User: The target is the transcription activator effector binding protein from Bacillota, possibly just one domain of it.

Target sequence: MIESGKEFIMENVLSLRKKMTQKELDNQLEKIGEFLQNNGATQAGPIVTVTFGIETKEREPLLDMEILVPMDKELELSGDYVFKPLFRITNAVYARHKGNPADLQRTYNEMILFIQENNLQQITVGYNVLINEPMPGLTLDDMIIDVYIGINPNIL

Starting minibinder: MSDPNRVRMRFEGNSLIVRLPDGNEFRFTFDGDDDDDDDVVEYEFDDDPEERRNFLLFLLALNRDPQ

This is the structural model for those sequences.
């Protein structure tokens, strides 16, 4: 279930790092979709999220997070969007979560225990990869999320 | 008592309840019920695949290792 020494790679990545509420995230994801469409590009793989911190703003969560969207081509990006020709996590601890995303914290807990038990050193926060997107006929229990946590390669 | 040191999520009917490590609790409703509760952020959710995907990405983003 939990594996070490894993690698995750995406090319032509649009990156957005911002502190966002749920509604702001929804708006930014919609804007990214419109931007791709207006520039003749499409999403070429799963969307990845990574959270660096969570605060409370006016009685709602405020997420310091990054959104990573692989594109099918290079685009000139500007403003808040950063282009990454290559996004790569090497030597990661990996787990596949099958089921309701609300239970994902349990998978994270297991991964942290694995890291501790194997005397590994985490060097990144967890990267959430939404493997299958919701489609008619799928439920939350049908979701598949991959989690990658980067590990210091210089610790044996 | 509950363990408040982690983000916790549970469903109540068609609402998702999120509890942050600082003890704050939030409610997100899938069918768009009006929010009359204090300390709950209501999220109206149409059955639109894009909006559903975006809410799922929000759910994923709530899950991090608090290192």
């Amino acid at each position: 279930m939990i594996e070490s020494g894993k690698e995750f790679i995406m090319e032509n990545v649009l990156s957005l790092r911002k502190k966002m509420t749920q509604k702001e995230l929804d708006n930014q994801l919609e804007k990214i979709g419109e931007f791709l469409q207006n520039n003749g590009a499409t999403q070429a793989g799963p969307i990845v999220t990574v959270t660096f911190g969570i605060e409370t703003k006016e009685r709602e969560p405020l997420l310091d997070m990054e959104i990573l969207v692989p594109m099918d081509k290079e685009l000139e990006l500007s403003g808040d969007y950063v282009f990454k020709p290559l996004f790569r996590i090497t030597n990661a601890v990996y787990a596949r979560h099958k089921g309701n995303p609300a239970d994902l914290q349990r998978t994270y807990n297991e991964m942290i225990l694995f890291i501790q038990e194997n005397n590994l050193q985490q060097i990144t926060v967890g990267y959430n990869v939404l493997i299958n997107e919701p489609m008619p006929g799928l439920t939350l229990d049908d979701m598949i999320i991959d989690v990658y946590i980067g590990i210091n390669p210089n610790i044996l | 008592m509950s363990d408040p040191n982690r983000v916790r999520m549970r469903f109540e009917g068609n609402s998702l309840i999120v509890r942050l490590p600082d003890g704050n609790e939030f409610r997100f409703t899938f069918d768009g019920d009006d929010d009359d509760d204090d300390d709950v952020v209501e999220y109206e959710f149409d059955d639109d695949p894009e909006e559903r995907r975006n809410f799922l990405l929000f759910l994923l983003a709530l899950n991090r290792d608090p290192q």

Model: Every structure and every effect on binding here is a model's prediction, with no experiment behind it.

User: What happens when the binder takes R6→Q, L57→D and D65→K together?

Model: Predicted affinity falls, so the starting design remains the running best. In that design, R6 in the first strand only grazes the target, D65 in the tail hydrogen-bonds to target Q122, and L57 in the helix nestles among target L29, I47, T49 and L130. Burying a charge in that greasy patch is a plausible cost, but the mutant cannot be placed reliably and no mutation is isolated.

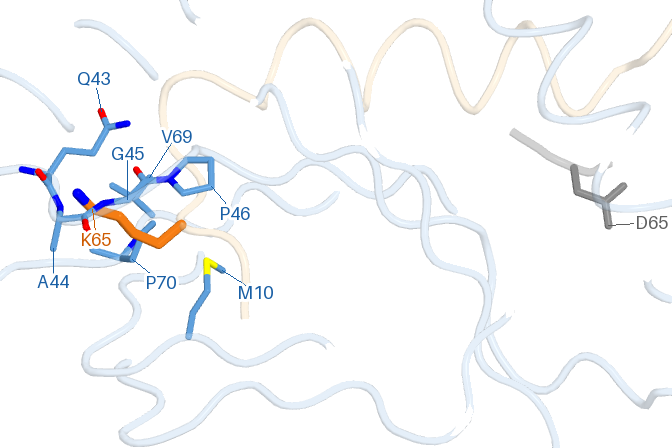
D65→K overlaid on the earlier pose near target Q43, P46 and V69, with the old side chain gray, the new one orange and target residues blue. These views use one predicted model apiece and draw its polar contacts as dashes; the text follows the consensus of the predictions, so the two can differ.

User: And N24→S, in the third strand?

Model: It scores level with the running best and is not kept. Neither small polar side chain makes lasting contact with the target.

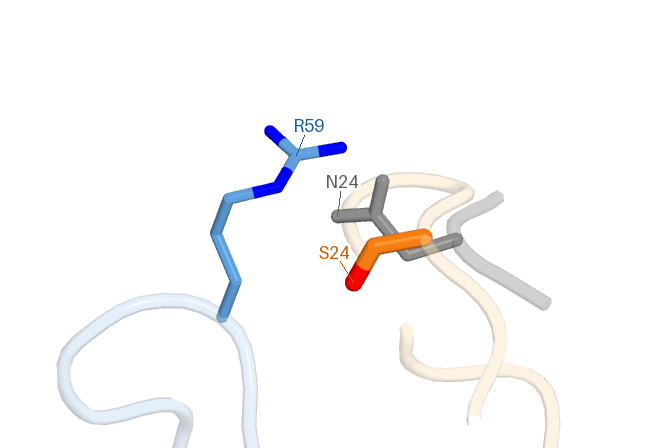
N24→S near target R59, with the old binder overlaid on the new pose.

User: What does R52→I do in the helix?

Model: Predicted affinity rises, making this the running best. Both side chains rest against target P134, whose nonpolar ring may suit a compact hydrocarbon better than a flexible, charged arginine.

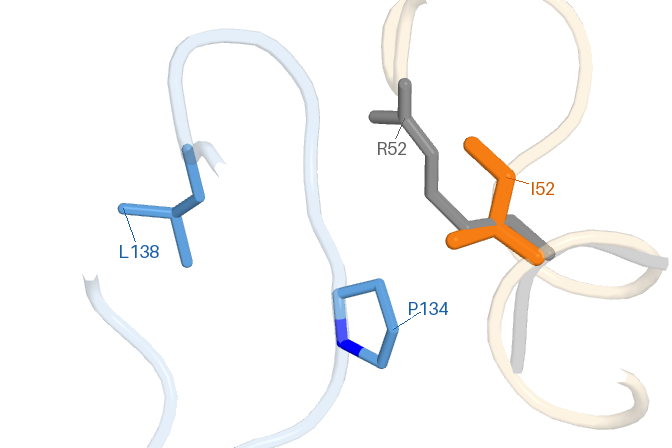
R52→I beside target P134 and L138.

User: How about A61→E, farther along the helix?

Model: It is predicted to destabilize the complex severely and is dropped. Alanine touches target M65 while its backbone hydrogen-bonds to target T51. The mutant has no trustworthy placement, but such a close approach probably leaves little room for a larger, charged side chain.

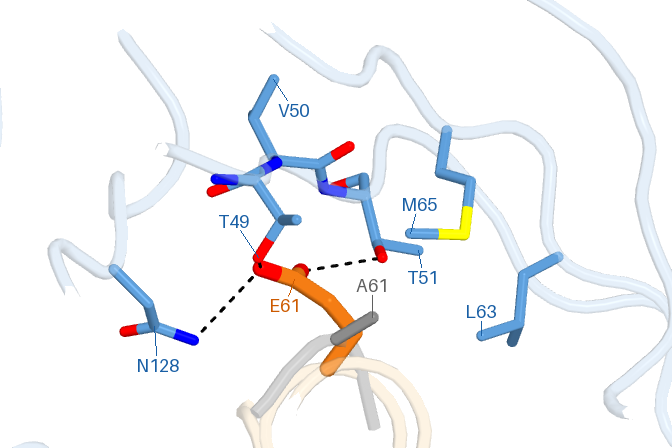
A61→E among target T49, T51, L63 and M65.

User: What about N24→R with L56→A?

Model: The calculation favors the pair, and both carry forward. Binder R24 forms a salt bridge with target D141, where asparagine had only brushed target T56. In the helix, A56 keeps leucine's contact with target M143 but gives up target P134. The binder also shifts, moving its F11 from target A102 toward T56, R59 and E60. Either mutation could be responsible.

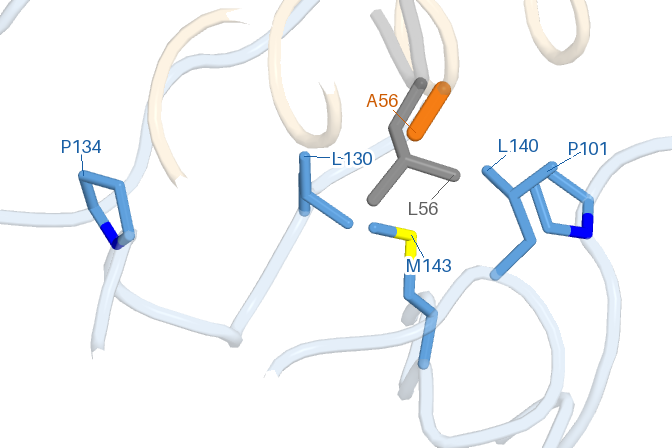
L56→A near target P134, L140 and M143.

User: Suppose I52→L comes with A56→K.

Model: That mutant is expected to be a weaker binder, so neither stays. Binder position 52 slides from target L138 and T139 to G137 and L138. The lysine retains target M143, reaches L140 and hydrogen-bonds to the T139 backbone. Its charge may sit poorly among these nonpolar side chains, though the altered branching at 52 could also matter.

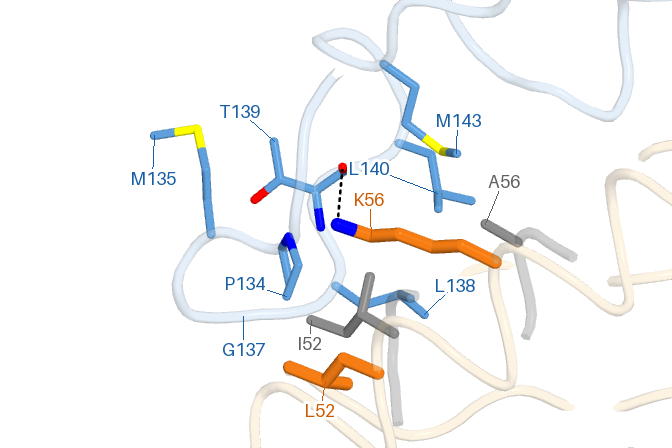
I52→L and A56→K beside target L138, T139, L140 and M143.

User: How does N54→R fare, also in the helix?

Model: It is predicted to stabilize the complex and joins the running best. Asparagine hydrogen-bonds to target D26 and touches L29. Arginine preserves the L29 contact and forms salt bridges with target D26 and E30, so its reach and positive charge appear to suit this acidic stretch of target helix.

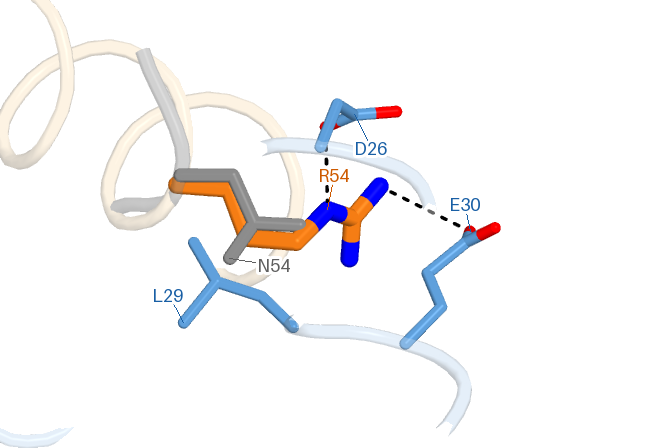
N54→R facing target D26, L29 and E30.

User: What of T29→A and V41→M, in the third and fourth strands?

Model: Together they score above the running best, and both are retained. Neither old residue steadily engages the target. Now binder M41 lies against target E60 and P61, while A29 skims target I54 and nearby binder D31 gains a hydrogen bond to the I54 backbone. Methionine's length may help, but its share cannot be separated out.

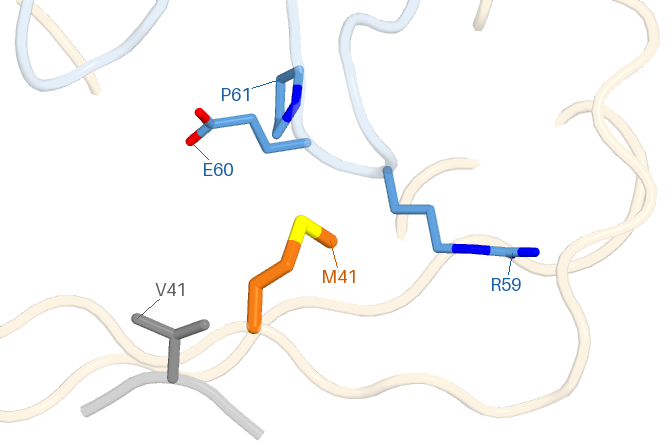
V41→M beside target R59, E60 and P61.

User: And D34→S, in a loop?

Model: Predicted affinity is about the same, and the running best stands. Aspartate only grazes target T56 and serine has no lasting partner, so little seems to be at stake locally.

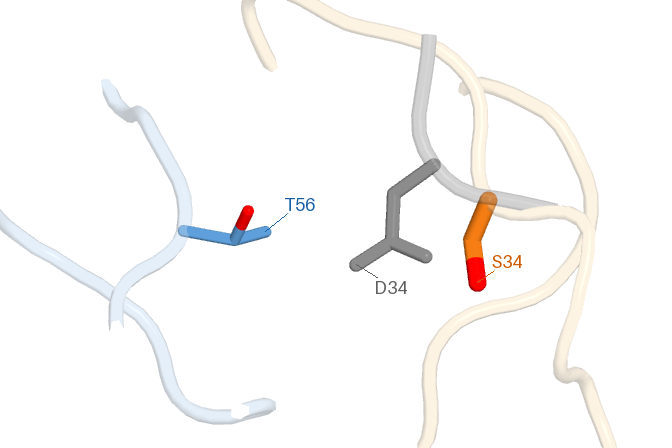
D34→S near target T56.

User: What follows from I52→M with F58→W?

Model: The calculation disfavors this mutant, and it is set aside. Methionine adds target L140 to the contacts with L138 and T139. Tryptophan keeps phenylalanine's target partners Q22, L25 and L63 and adds T21 and P61. These contacts do not explain the loss, although extra bulk on the helix may fit less comfortably.

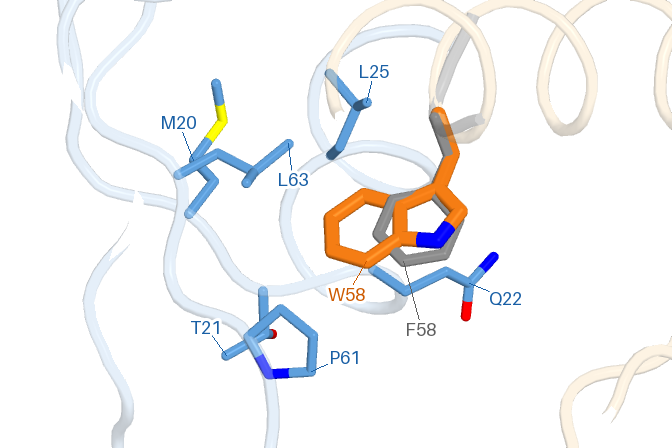
F58→W among target T21, Q22, L25, P61 and L63.

User: How about L60→A in the helix with D65→L in the tail?

Model: The pair scores about even with the running best and is not adopted. Alanine loses leucine's packing against target N128, L130 and I145, though its backbone hydrogen-bonds to N128. Binder L65 stays on target Y108 and trades the hydrogen bond to Q122 for nonpolar contact with I112 and I149. The effects could cancel, or both could be small.

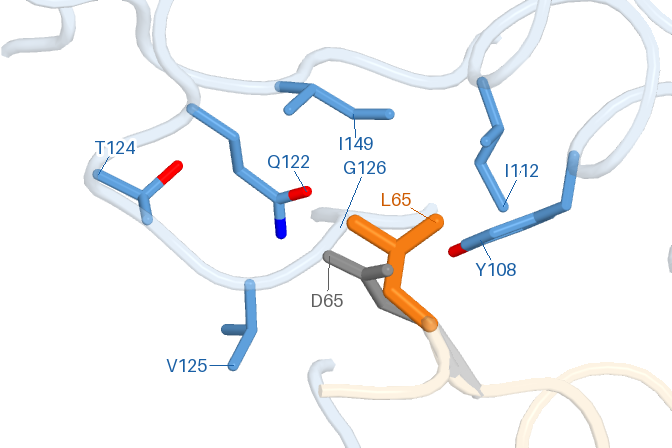
D65→L near target Y108, I112, Q122 and I149.

User: What if the tail takes N63→G and R64→G?

Model: Predicted affinity falls sharply, and the pair is discarded. Binder N63 hydrogen-bonds to the backbone of target P101 and Q105, and R64 leans on target T51, whereas the glycines make only glancing contact. Binder D31 also loses its hold on target I54. Lost side chains and a floppier tail are both possible causes.

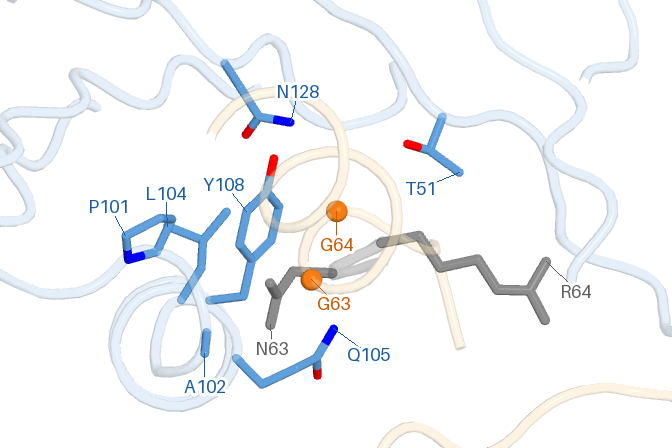
N63→G and R64→G near target T51, P101, L104 and Q105.

User: And L60→A paired with D33→E?

Model: The calculation shows no real preference, so the running best is unchanged. Binder loop position 33 stays clear of the target with either acid. A60 again exchanges side-chain packing for a backbone hydrogen bond to target N128, suggesting that leucine is dispensable here.

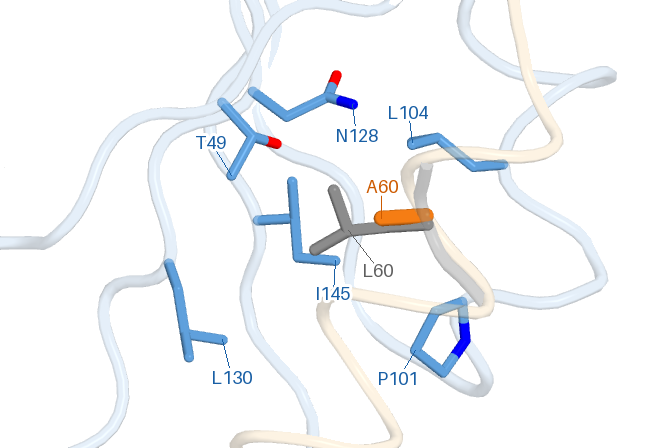
L60→A beside target N128, L130 and I145.

User: What does D65→I do?

Model: Predicted affinity holds steady, and the mutation is left out. Isoleucine keeps target Y108 and reaches I149 but cannot make aspartate's hydrogen bond to target Q122, apparently an even trade.

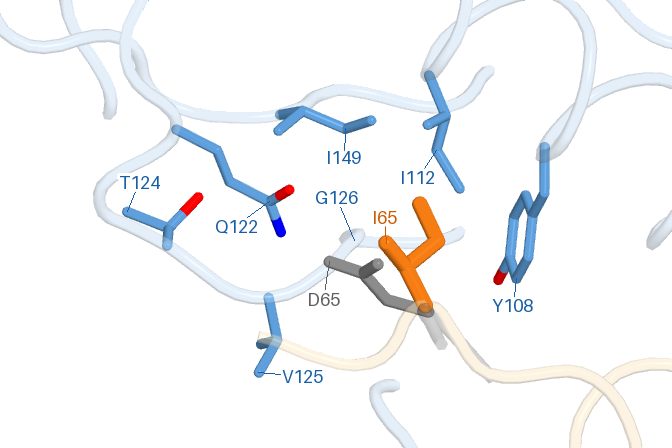
D65→I near target Y108, Q122 and I149.

User: What about N63→G alone?

Model: It scores on a par with the running best and is not taken up. The hydrogen bonds to target P101 and Q105 vanish at little apparent cost. That points to R64→G, or the combination, as the trouble in the double-glycine mutant.

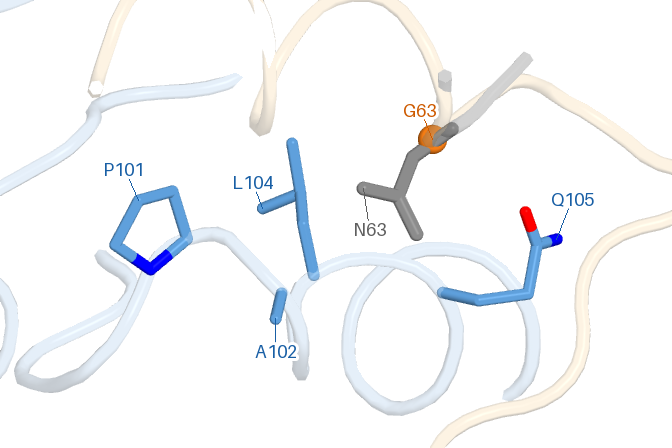
N63→G beside target P101, L104 and Q105.

User: And D65→L alone?

Model: It is expected to bind about equally well, so the running best stays. Leucine lies against target Y108, I112, Q122 and I149, perhaps just repaying the lost hydrogen bond. It therefore seems unlikely that it was masking a large penalty from L60→A.

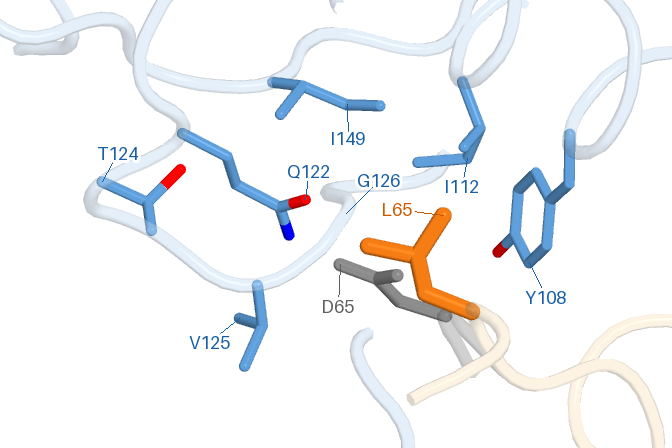
D65→L among target Y108, I112, Q122 and I149.

User: How does D65→P compare?

Model: Predicted stability is essentially unchanged, and proline is not kept. Its ring meets target T51, Y108 and G126, while the backbone of binder P66 takes over hydrogen bonding to target Q122. The tail seems able to rearrange around quite different residues.

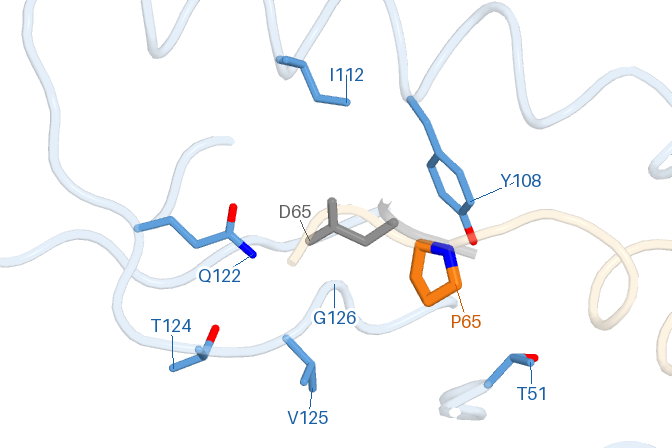
D65→P near target T51, Y108, Q122 and G126.

User: What happens with D34→S, N63→G and D65→L combined?

Model: Predicted affinity rises and this becomes the running best, although each mutation alone is neutral. Binder S34 has no steady partner, G63 gives up asparagine's hydrogen bonds, and L65 leaves target Q122 to sit among Y108, I112, V125 and I149. Binder L60 also gains contact with target T49 and a backbone hydrogen bond to N128. Glycine may free the tail to seat the leucine better, but a role for S34 cannot be excluded.

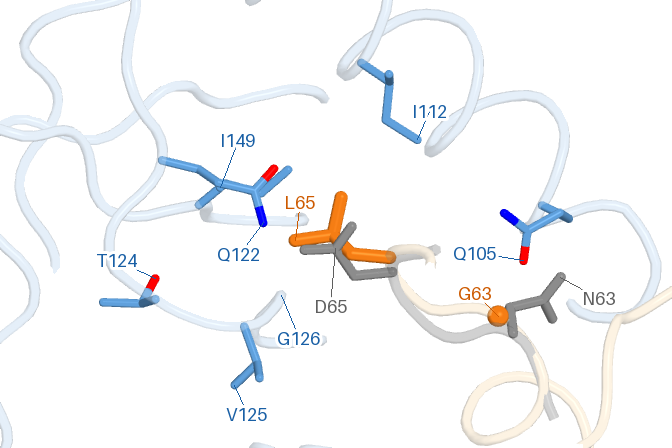
D65→L and N63→G near target Q105, I112, V125 and I149.

User: And R64→G on that background?

Model: It scores far below the running best and is rejected. Arginine lies along target T51 and I54, with a backbone hydrogen bond to target Q105. Glycine hardly engages the surface, and binder D31 again lets go of target I54. Both mutants carrying R64→G fare very poorly, suggesting that arginine braces the tail and the D31 loop together.

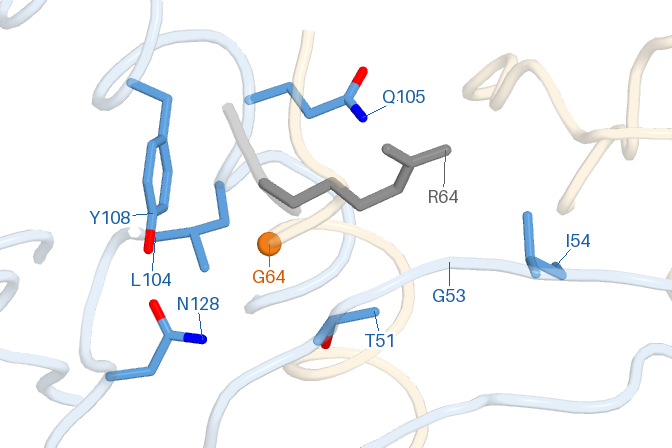
R64→G beside target T51, I54 and Q105.

User: Which design comes out best overall?

Model: The one carrying N24→R, T29→A, D34→S, V41→M, R52→I, N54→R, L56→A, N63→G and D65→L. It is expected to be a far stronger binder than the start, and its interface is modelled with confidence.

Its sequence: MSDPNRVRMRFEGNSLIVRLPDGREFRFAFDGDSDDDDDVMEYEFDDDPEEIRRFALFLLALGRLPQ

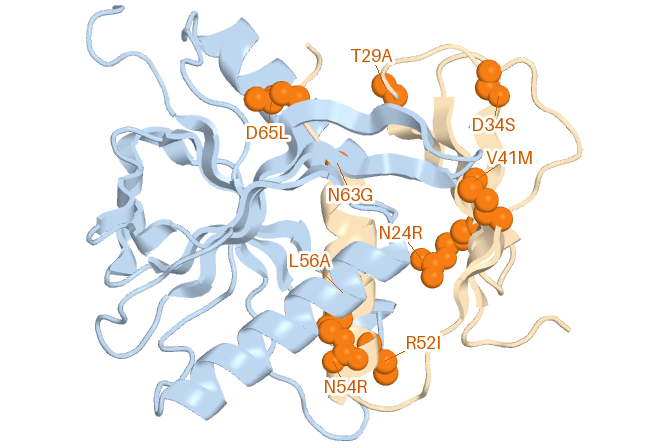
The whole final complex, with the target pale blue, the binder pale orange and side chains that differ from the start as orange spheres.

User: What does this target want from a binder?

Model: The predictions favor a helix with a nonpolar face: L57 against target L29, I47 and L130, F58 against target L25 and L63, I52 by target L138, and small alanines at 56 and 61. Around that face they favor long, positive side chains near target acids, most clearly R54 at D26 and E30, and possibly R24 at D141. Binder D31 and M41 extend the interface to target I54 and E60. In the tail, they favor keeping R64 against target T51 and I54, with leucine at 65 when G63 and S34 accompany it.

The calculation argues most strongly against glutamate at binder position 61 and glycine at 64. Aspartate at 57, lysine at 56 and tryptophan at 58 are also suspect, though each appears only alongside other mutations. Added contact does not guarantee higher predicted affinity, and mutations that are neutral separately can be favored together.